# Mutants of an antibody Fv against an ArsR/SmtB family transcription factor

The target was an ArsR/SmtB family transcription factor from Oceanobacillus.

Target sequence: MRIYTIVSNIRFMEGKELDRVFYALSDSKRRSIIEMLSEKEMTVSQIANSFSISLVGVSKHIKVLEHAGLIEVLRIGRVKQCRLNGPKFKRSLKWMNTYGTVWRASEKRLELELQKSKKKE

Starting Fv, numbered sequentially along each chain: VH: EVQLVESGGGLVQPGGSLRLSCAASGYTGRFSQINWVRQAPGKGLEWMGWINTYNGDTIYADSVKGRFTFSLDTSKSTAYLQMNSLRAEDTAVYYCARVELPRQRNYWGQGTLVTVSS VL: DIQMTQSPSSLSASVGDRVTITCKASQNINNDLAWYQQKPGKAPKALIYSASSLQSGVPYRFSGSGSGTDFTLTISSLQPEDFATYYCQQTFIRPLTFGQGTKVEIK

Predicted complex (target, then binder):
Amino acid sequence: MRIYTIVSNIRFMEGKELDRVFYALSDSKRRSIIEMLSEKEMTVSQIANSFSISLVGVSKHIKVLEHAGLIEVLRIGRVKQCRLNGPKFKRSLKWMNTYGTVWRASEKRLELELQKSKKKE
Amino acid sequence: EVQLVESGGGLVQPGGSLRLSCAASGYTGRFSQINWVRQAPGKGLEWMGWINTYNGDTIYADSVKGRFTFSLDTSKSTAYLQMNSLRAEDTAVYYCARVELPRQRNYWGQGTLVTVSS
Amino acid sequence: DIQMTQSPSSLSASVGDRVTITCKASQNINNDLAWYQQKPGKAPKALIYSASSLQSGVPYRFSGSGSGTDFTLTISSLQPEDFATYYCQQTFIRPLTFGQGTKVEIK
């Protein structure tokens, strides 16, 4: 199938690495943290005050995001500063972007086949 | 740019109820918190709690927990403060303050006076 | 709860003076401190967040400094419109407590 062939020529990150990324993104609070960090670096305490959860709870979310490589945590004295890992984040989305493109190509082929069918008698 | 307008204040007897509104215009942030702050006549500012506009989560200060409830009507860009079992010591100007995250832009309404007297 | 103590409670100053207001936290709050200005009969106006970051539209004569437990708001050259009451607020741990206020009066 041509769709399968197109996808097989594209290199994705390792399967276990991609699993960590999808797990990290499966939680709405973690996605909101990513959105905030796309605008501005934040300390762990500033992130905690953006949600109605404890500092311990936010720290667990930060560890999951860091383990997936989606954010970096920098120590500046006793303060932990979080920032988005832009290059890794772009690579992580490649799988979803690839299949979105394949879907549109398949949809266009179906439209062309339907048009041919309408022209027969 | 962002404007907040409180309304619903007035005179109420002890034990009564009142609902305050905080209407926002110019609102553009996805993540914000609506803080409620009150100021008794001649006194300082008292933080009462917040409601997260993204998901409706609330935090209440102990002084109002159980008697006051925050809520949202996102279709009207309006936050509400329901006050029950009002006491004379609840007499204050009530402010809503919006904090836009993560940049912490902070906007205040003009306040609305609540007077609780017998 | 974190107690915020402002000093002084009030001060008198002349236009052009350098004014310094301090705010002390009962425990470490990192840099999670905000400053507000309130004129009589009016709503508070946010001046500073995160100890030293100026809110949009606030004149540069206002500055904040400090971290941990000791914080300072400075007005470098007092203007007639700066006579007001100033409040600090810690934004580190709920409840987000305010200082008692500092009134700046004309001399």

All structures and binding outcomes were computed predictions, and none was tested experimentally.

## Heavy R30Y

Heavy Arg30 in CDR-H1 formed a salt bridge with Glu35 on a target helix. After R30Y, predicted affinity was far lower, and the starting Fv remained the template, the best design so far. The mutant could not be placed reliably, plausibly because neutral tyrosine cannot replace the charge pair.

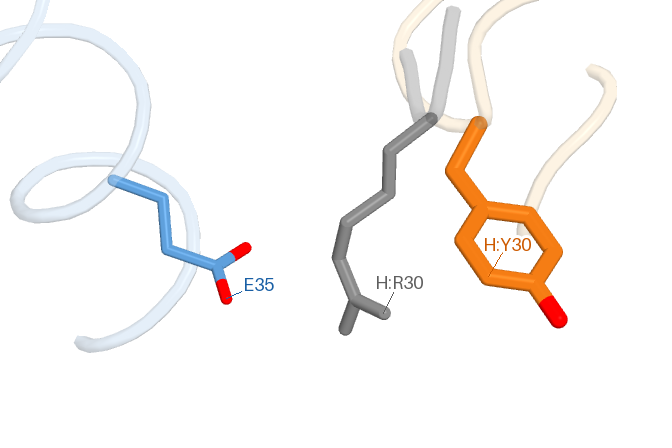
Heavy R30Y overlaid on the template pose near target Glu35, with the old side chain gray, the new one orange and target residues blue. Dashes in these pictures mark polar contacts in a single prediction; the text goes by what most predictions agree on, which may be fewer bonds.

## Heavy L101M/P102V

In CDR-H3, heavy Leu101 lay against target Ser50, and heavy Pro102 against target Met36, Glu39 and Met42. With L101M/P102V, the template was predicted to be outperformed, and both mutations were carried forward. The methionine kept Ser50, while the valine kept Met36 and Glu39. Heavy Trp50 and Tyr54 gained contacts along target residues 50–52, suggesting that a more flexible CDR-H3 let CDR-H2 settle closer. Neither mutation could be credited alone.

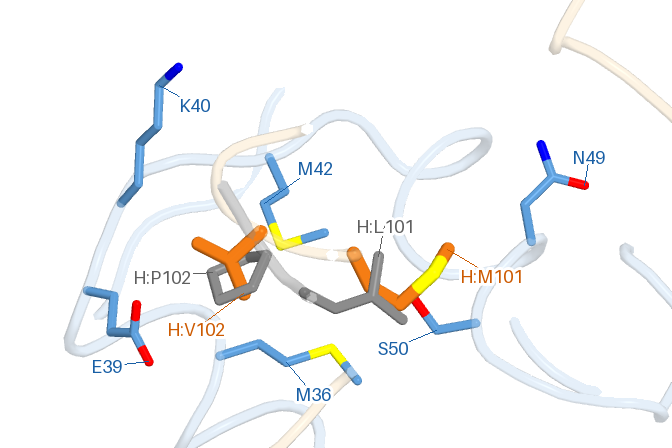
Heavy L101M/P102V with target Met36, Glu39, Met42 and Ser50.

## Light F92D

Light Phe92 in CDR-L3 rested on target Ser45 and hydrogen-bonded through its backbone to target Asn49. Following F92D, the complex showed severely impaired predicted binding, and the template was retained. No dependable pose emerged. Aspartate probably removed useful packing and introduced a charge that was costly to bury.

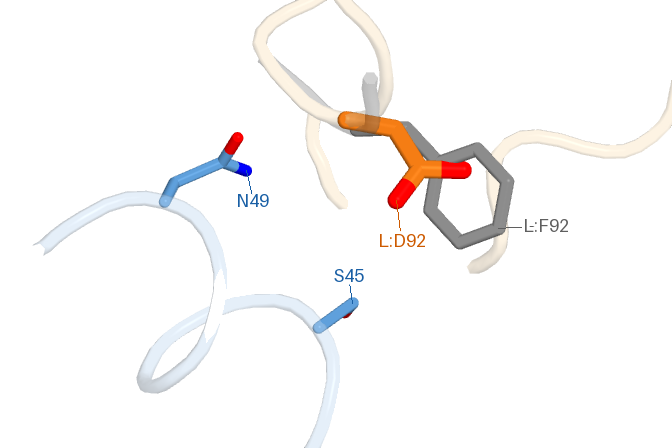
Light F92D overlaid on the template pose near target Ser45 and Asn49.

## Heavy N52T

Heavy Asn52 in CDR-H2 hydrogen-bonded to the backbone of target Ser50. After N52T, predicted affinity was lower, and the mutation was dropped. Threonine only grazed target Ser50 and Ser52, and the bond from heavy Asp57 to Ser52 also disappeared. The shorter, branched side chain probably could not reach the backbone as the amide had.

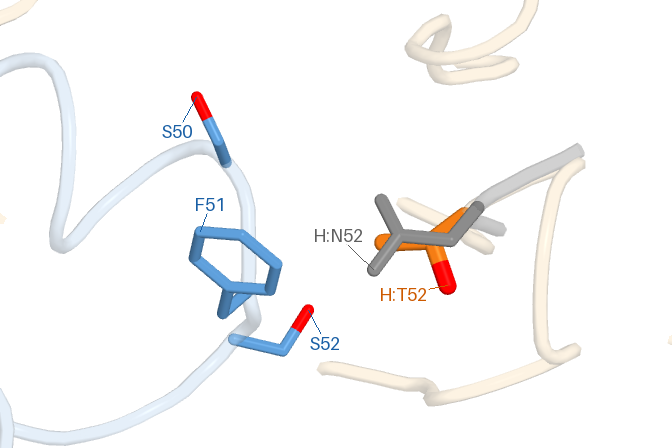
Heavy N52T with target Ser50, Phe51 and Ser52.

## Heavy N55E

Heavy Asn55 in CDR-H2 had no consistent target contact. The N55E mutant was predicted to outperform the template and replaced it. Glutamate formed a salt bridge with target Lys29 and touched target Phe51, while heavy Tyr54 gained packing against target Met36, Ser50 and Phe51. Its added reach and complementary charge likely anchored the loop.

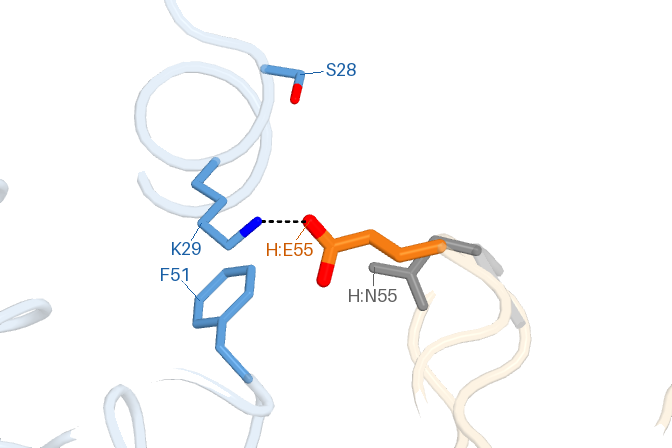
Heavy N55E with target Ser28, Lys29 and Phe51.

## Heavy M101L

Heavy Met101 lay against target Ser50. Following the reversion M101L, modelled binding was greatly impaired, so methionine stayed. Leucine still touched Ser50, and light Asn28 lost its packing with target Arg78. These contacts hardly explained so large a drop, although an unbranched side chain may have fitted better.

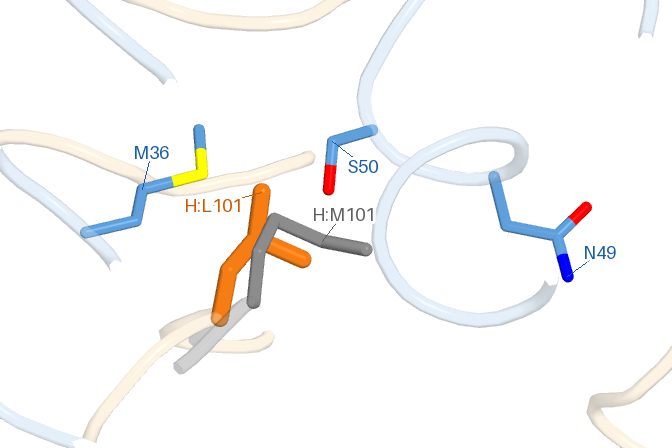
Heavy M101L with target Met36, Asn49 and Ser50.

## Heavy Q33L/M101L

Heavy Gln33 in CDR-H1 hydrogen-bonded to the backbone of target Asn49, and heavy Met101 touched target Ser50. After Q33L/M101L, predicted affinity was much lower, and neither mutation was kept. Heavy Leu33 lacked the hydrogen bond and merely brushed the target, while heavy Leu101 contacted target Met36 and Ser50. Because M101L alone was already very unfavorable, the cost of Q33L remained unknown.

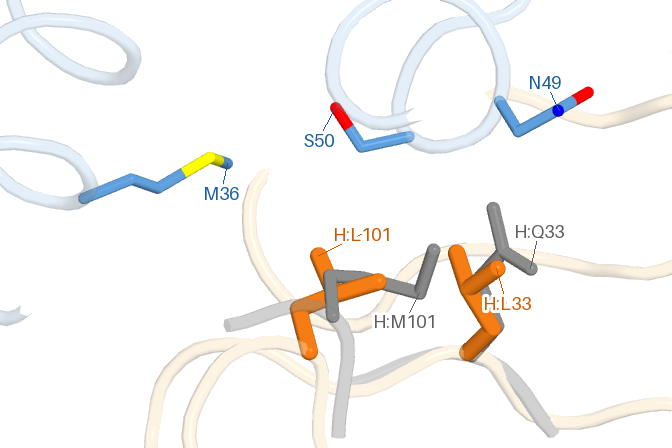
Heavy Q33L/M101L with target Met36, Asn49 and Ser50.

## Heavy Y54F

Heavy Tyr54 in CDR-H2 nestled against target Met36, Ser50 and Phe51 and hydrogen-bonded to the Ser50 backbone. With Y54F, the template was predicted to be roughly matched, and it stayed in place. Phenylalanine preserved the packing without the hydrogen bond, suggesting that the ring mattered more than the hydroxyl.

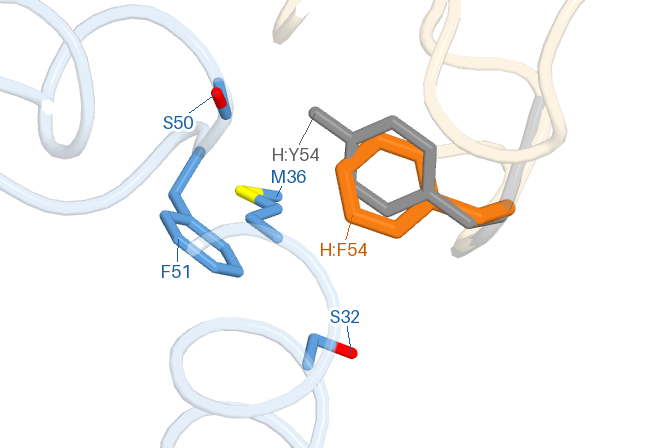
Heavy Y54F with target Met36, Ser50 and Phe51.

## Heavy F31R

Heavy Phe31 in CDR-H1 covered Ser32, Glu35 and Met36 on a target helix. Following F31R, predicted binding was strongly impaired, and the mutant was discarded. Arginine hydrogen-bonded to Ser32 and paired with Glu35 but left Met36, as did heavy Tyr54. The new polar contacts apparently could not compensate for the lost hydrophobic packing.

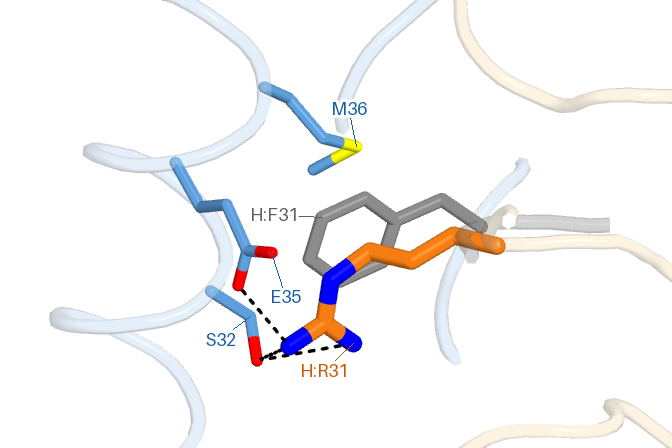
Heavy F31R with target Ser32, Glu35 and Met36.

## Heavy F31H

The same heavy Phe31, spanning target Ser32, Glu35 and Met36, was changed to histidine. After F31H, predicted affinity was lower, and phenylalanine was retained. Histidine hydrogen-bonded to Glu35 and kept Met36 but lost Ser32, while heavy Arg30 lost its packing against Glu35. A smaller, polar ring seemed only a partial substitute.

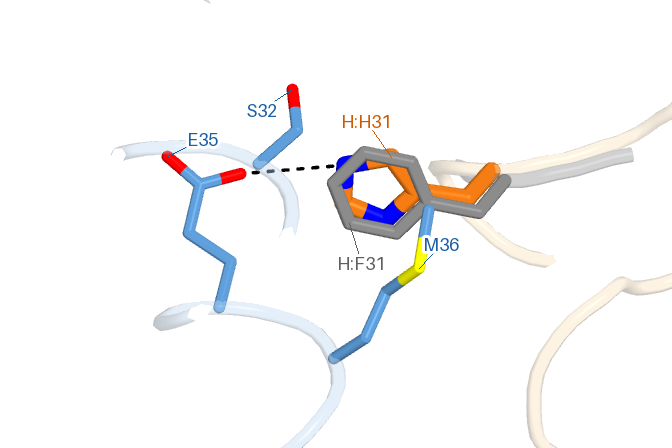
Heavy F31H with target Ser32, Glu35 and Met36.

## Heavy W50M

Heavy Trp50 in CDR-H2 leaned on the target loop at Phe51 and Ser52. Against W50M, the template remained the better predicted binder. Methionine made no lasting contact, and light Arg94 lost its bond to the Ser52 backbone. The broad indole was probably needed to reach and support this loop.

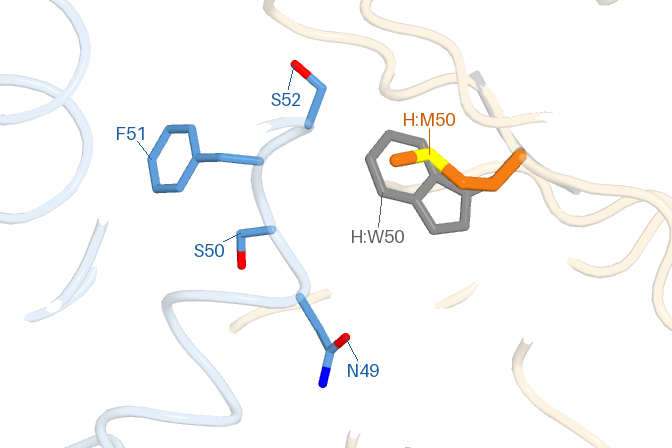
Heavy W50M with target Asn49, Ser50, Phe51 and Ser52.

## Light D32Y

Light Asp32 in CDR-L1 hydrogen-bonded to target Ser45. Following D32Y, computed binding was greatly impaired, and the template was unchanged. Tyrosine bonded to target Thr43 and lay against Ser45 and Gln46, but light Asn28, Asn30 and Phe92 lost packing with target Arg78, Val79 and Ser45, respectively. The bulky ring may have displaced its neighbors while sacrificing the original hydrogen bond.

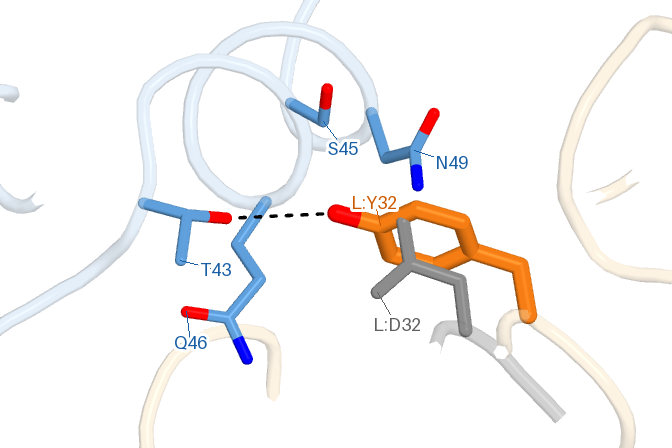
Light D32Y with target Thr43, Ser45 and Gln46.

## Heavy R30G

Heavy Arg30 still paired with target Glu35. After R30G, predicted affinity was far lower, and arginine was kept. As with tyrosine, the model found no reliable binding arrangement. Similar results from a large residue and a tiny one pointed to the missing salt bridge as the likely cause.

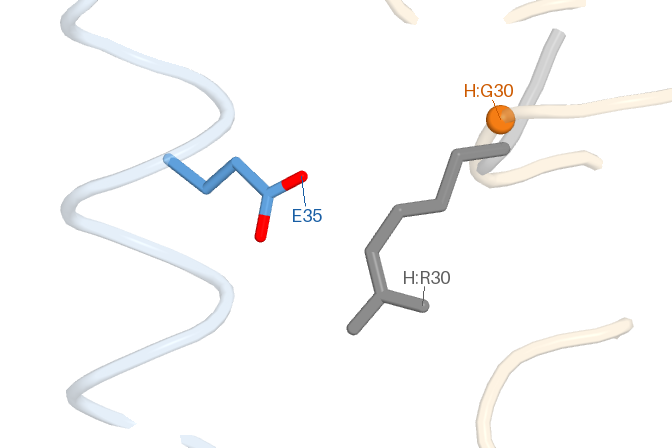
Heavy R30G overlaid on the template pose near target Glu35.

## Heavy Y54K

Heavy Tyr54 sat against target Met36, Ser50 and Phe51. With Y54K, the template was predicted to bind better than the mutant and was retained. Lysine turned to target Ser32 and Glu35, forming a hydrogen bond and a salt bridge, while heavy Asn52 lost its bond to Ser50. Together with Y54F, this suggested that aromatic packing was worth more here than another charge pair.

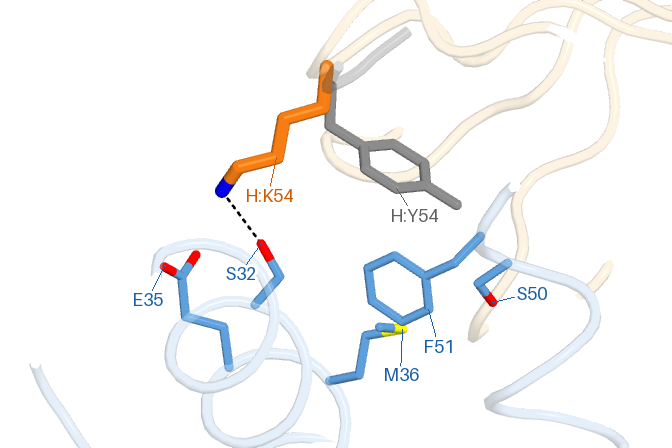
Heavy Y54K with target Ser32, Glu35, Met36, Ser50 and Phe51.

## Heavy R103G

Heavy Arg103 in CDR-H3 engaged target Glu39 through a salt bridge, packing and a hydrogen bond to its backbone. Following R103G, predicted binding was impaired, and the mutation was not adopted. Glycine made no stable contact, so losing the charge pair, and perhaps loop rigidity, probably accounted for the decline.

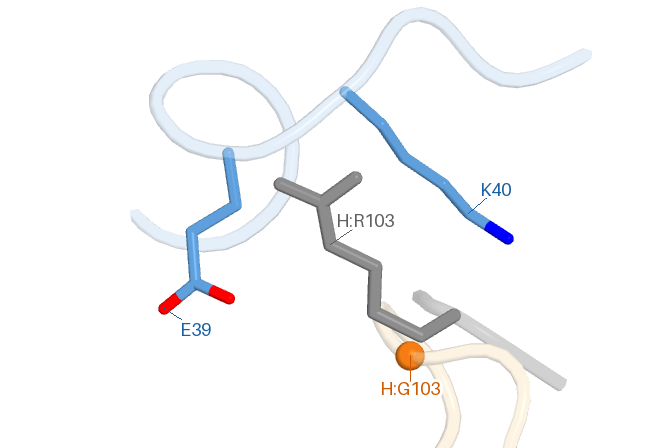
Heavy R103G with target Glu39 and Lys40.

## Light L96W

Light Leu96 in CDR-L3 only skimmed target Asn49. After L96W, predicted affinity was higher, and the mutant became the template. Tryptophan pressed against Asn49, heavy Met101 also reached it, and light Arg94 gained a bond to the backbone of target Ala48. The larger ring likely filled spare room, outweighing packing lost by light Asn28, Asn30 and Phe92.

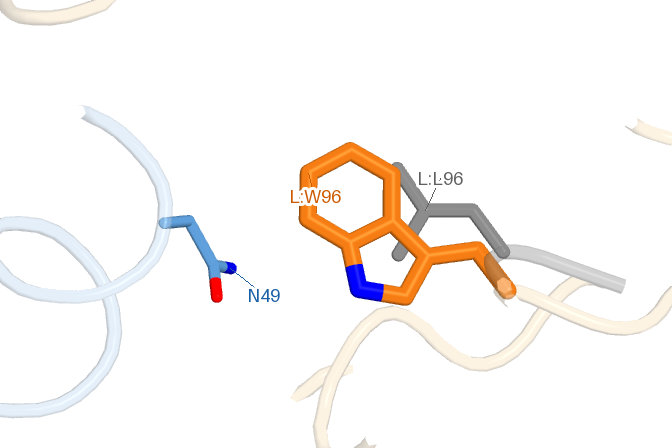
Light L96W with target Asn49.

## Heavy R30N/N52G

Heavy Arg30 paired with target Glu35, and heavy Asn52 bonded to the backbone of target Ser50. Against R30N/N52G, the template was by far the better predicted binder and was kept. The mutant's position on the target was uncertain. Both interactions were presumably lost, but the effects of the two mutations could not be separated.

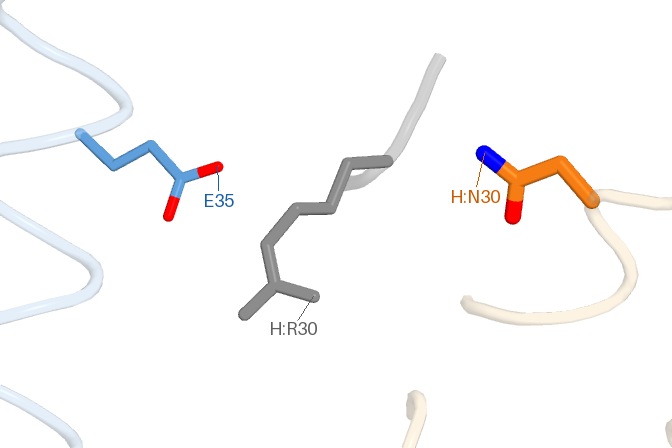
Heavy R30N overlaid on the template pose near target Glu35.

## Final design and target preferences

The best design carried heavy N55E/L101M/P102V and light L96W. It was predicted to bind far better than the starting Fv, with moderate confidence in the modelled interface.

Final Fv: VH: EVQLVESGGGLVQPGGSLRLSCAASGYTGRFSQINWVRQAPGKGLEWMGWINTYEGDTIYADSVKGRFTFSLDTSKSTAYLQMNSLRAEDTAVYYCARVEMVRQRNYWGQGTLVTVSS VL: DIQMTQSPSSLSASVGDRVTITCKASQNINNDLAWYQQKPGKAPKALIYSASSLQSGVPYRFSGSGSGTDFTLTISSLQPEDFATYYCQQTFIRPWTFGQGTKVEIK

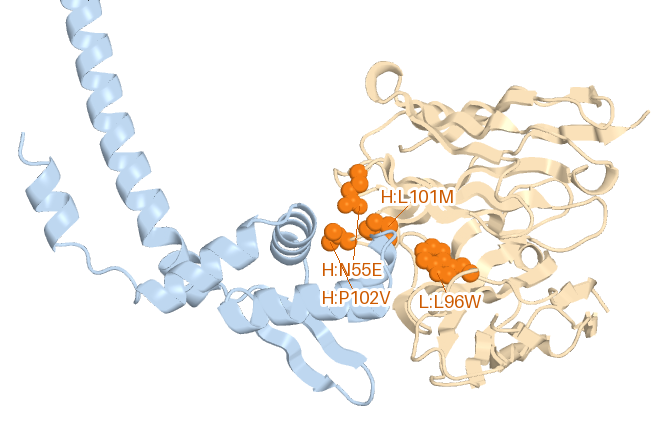
The final complex, with the target pale blue, the binder pale orange and side chains that differ from the start as orange spheres.

The predictions favored complementary charges on the target's helical residues: heavy Arg30 for Glu35, heavy Arg103 for Glu39 and heavy Glu55 for Lys29. They favored aromatic rings at heavy 31 (phenylalanine), 54 (tyrosine or phenylalanine) and 50 (tryptophan), covering target Met36, Phe51 and their neighbors. Around target Asn49 and Ser50, they preferred light Trp96 and heavy Met101 for packing and heavy Asn52 for backbone hydrogen bonding, with light Asp32 bonding to target Ser45.

The predictions disfavored removing either heavy-chain arginine, leucine at heavy 101, an acid at light 92 and a bulky ring at light 32. They also disfavored trading aromatic packing for a new salt bridge. The gains from single mutations came where the original side chain had made little or no contact.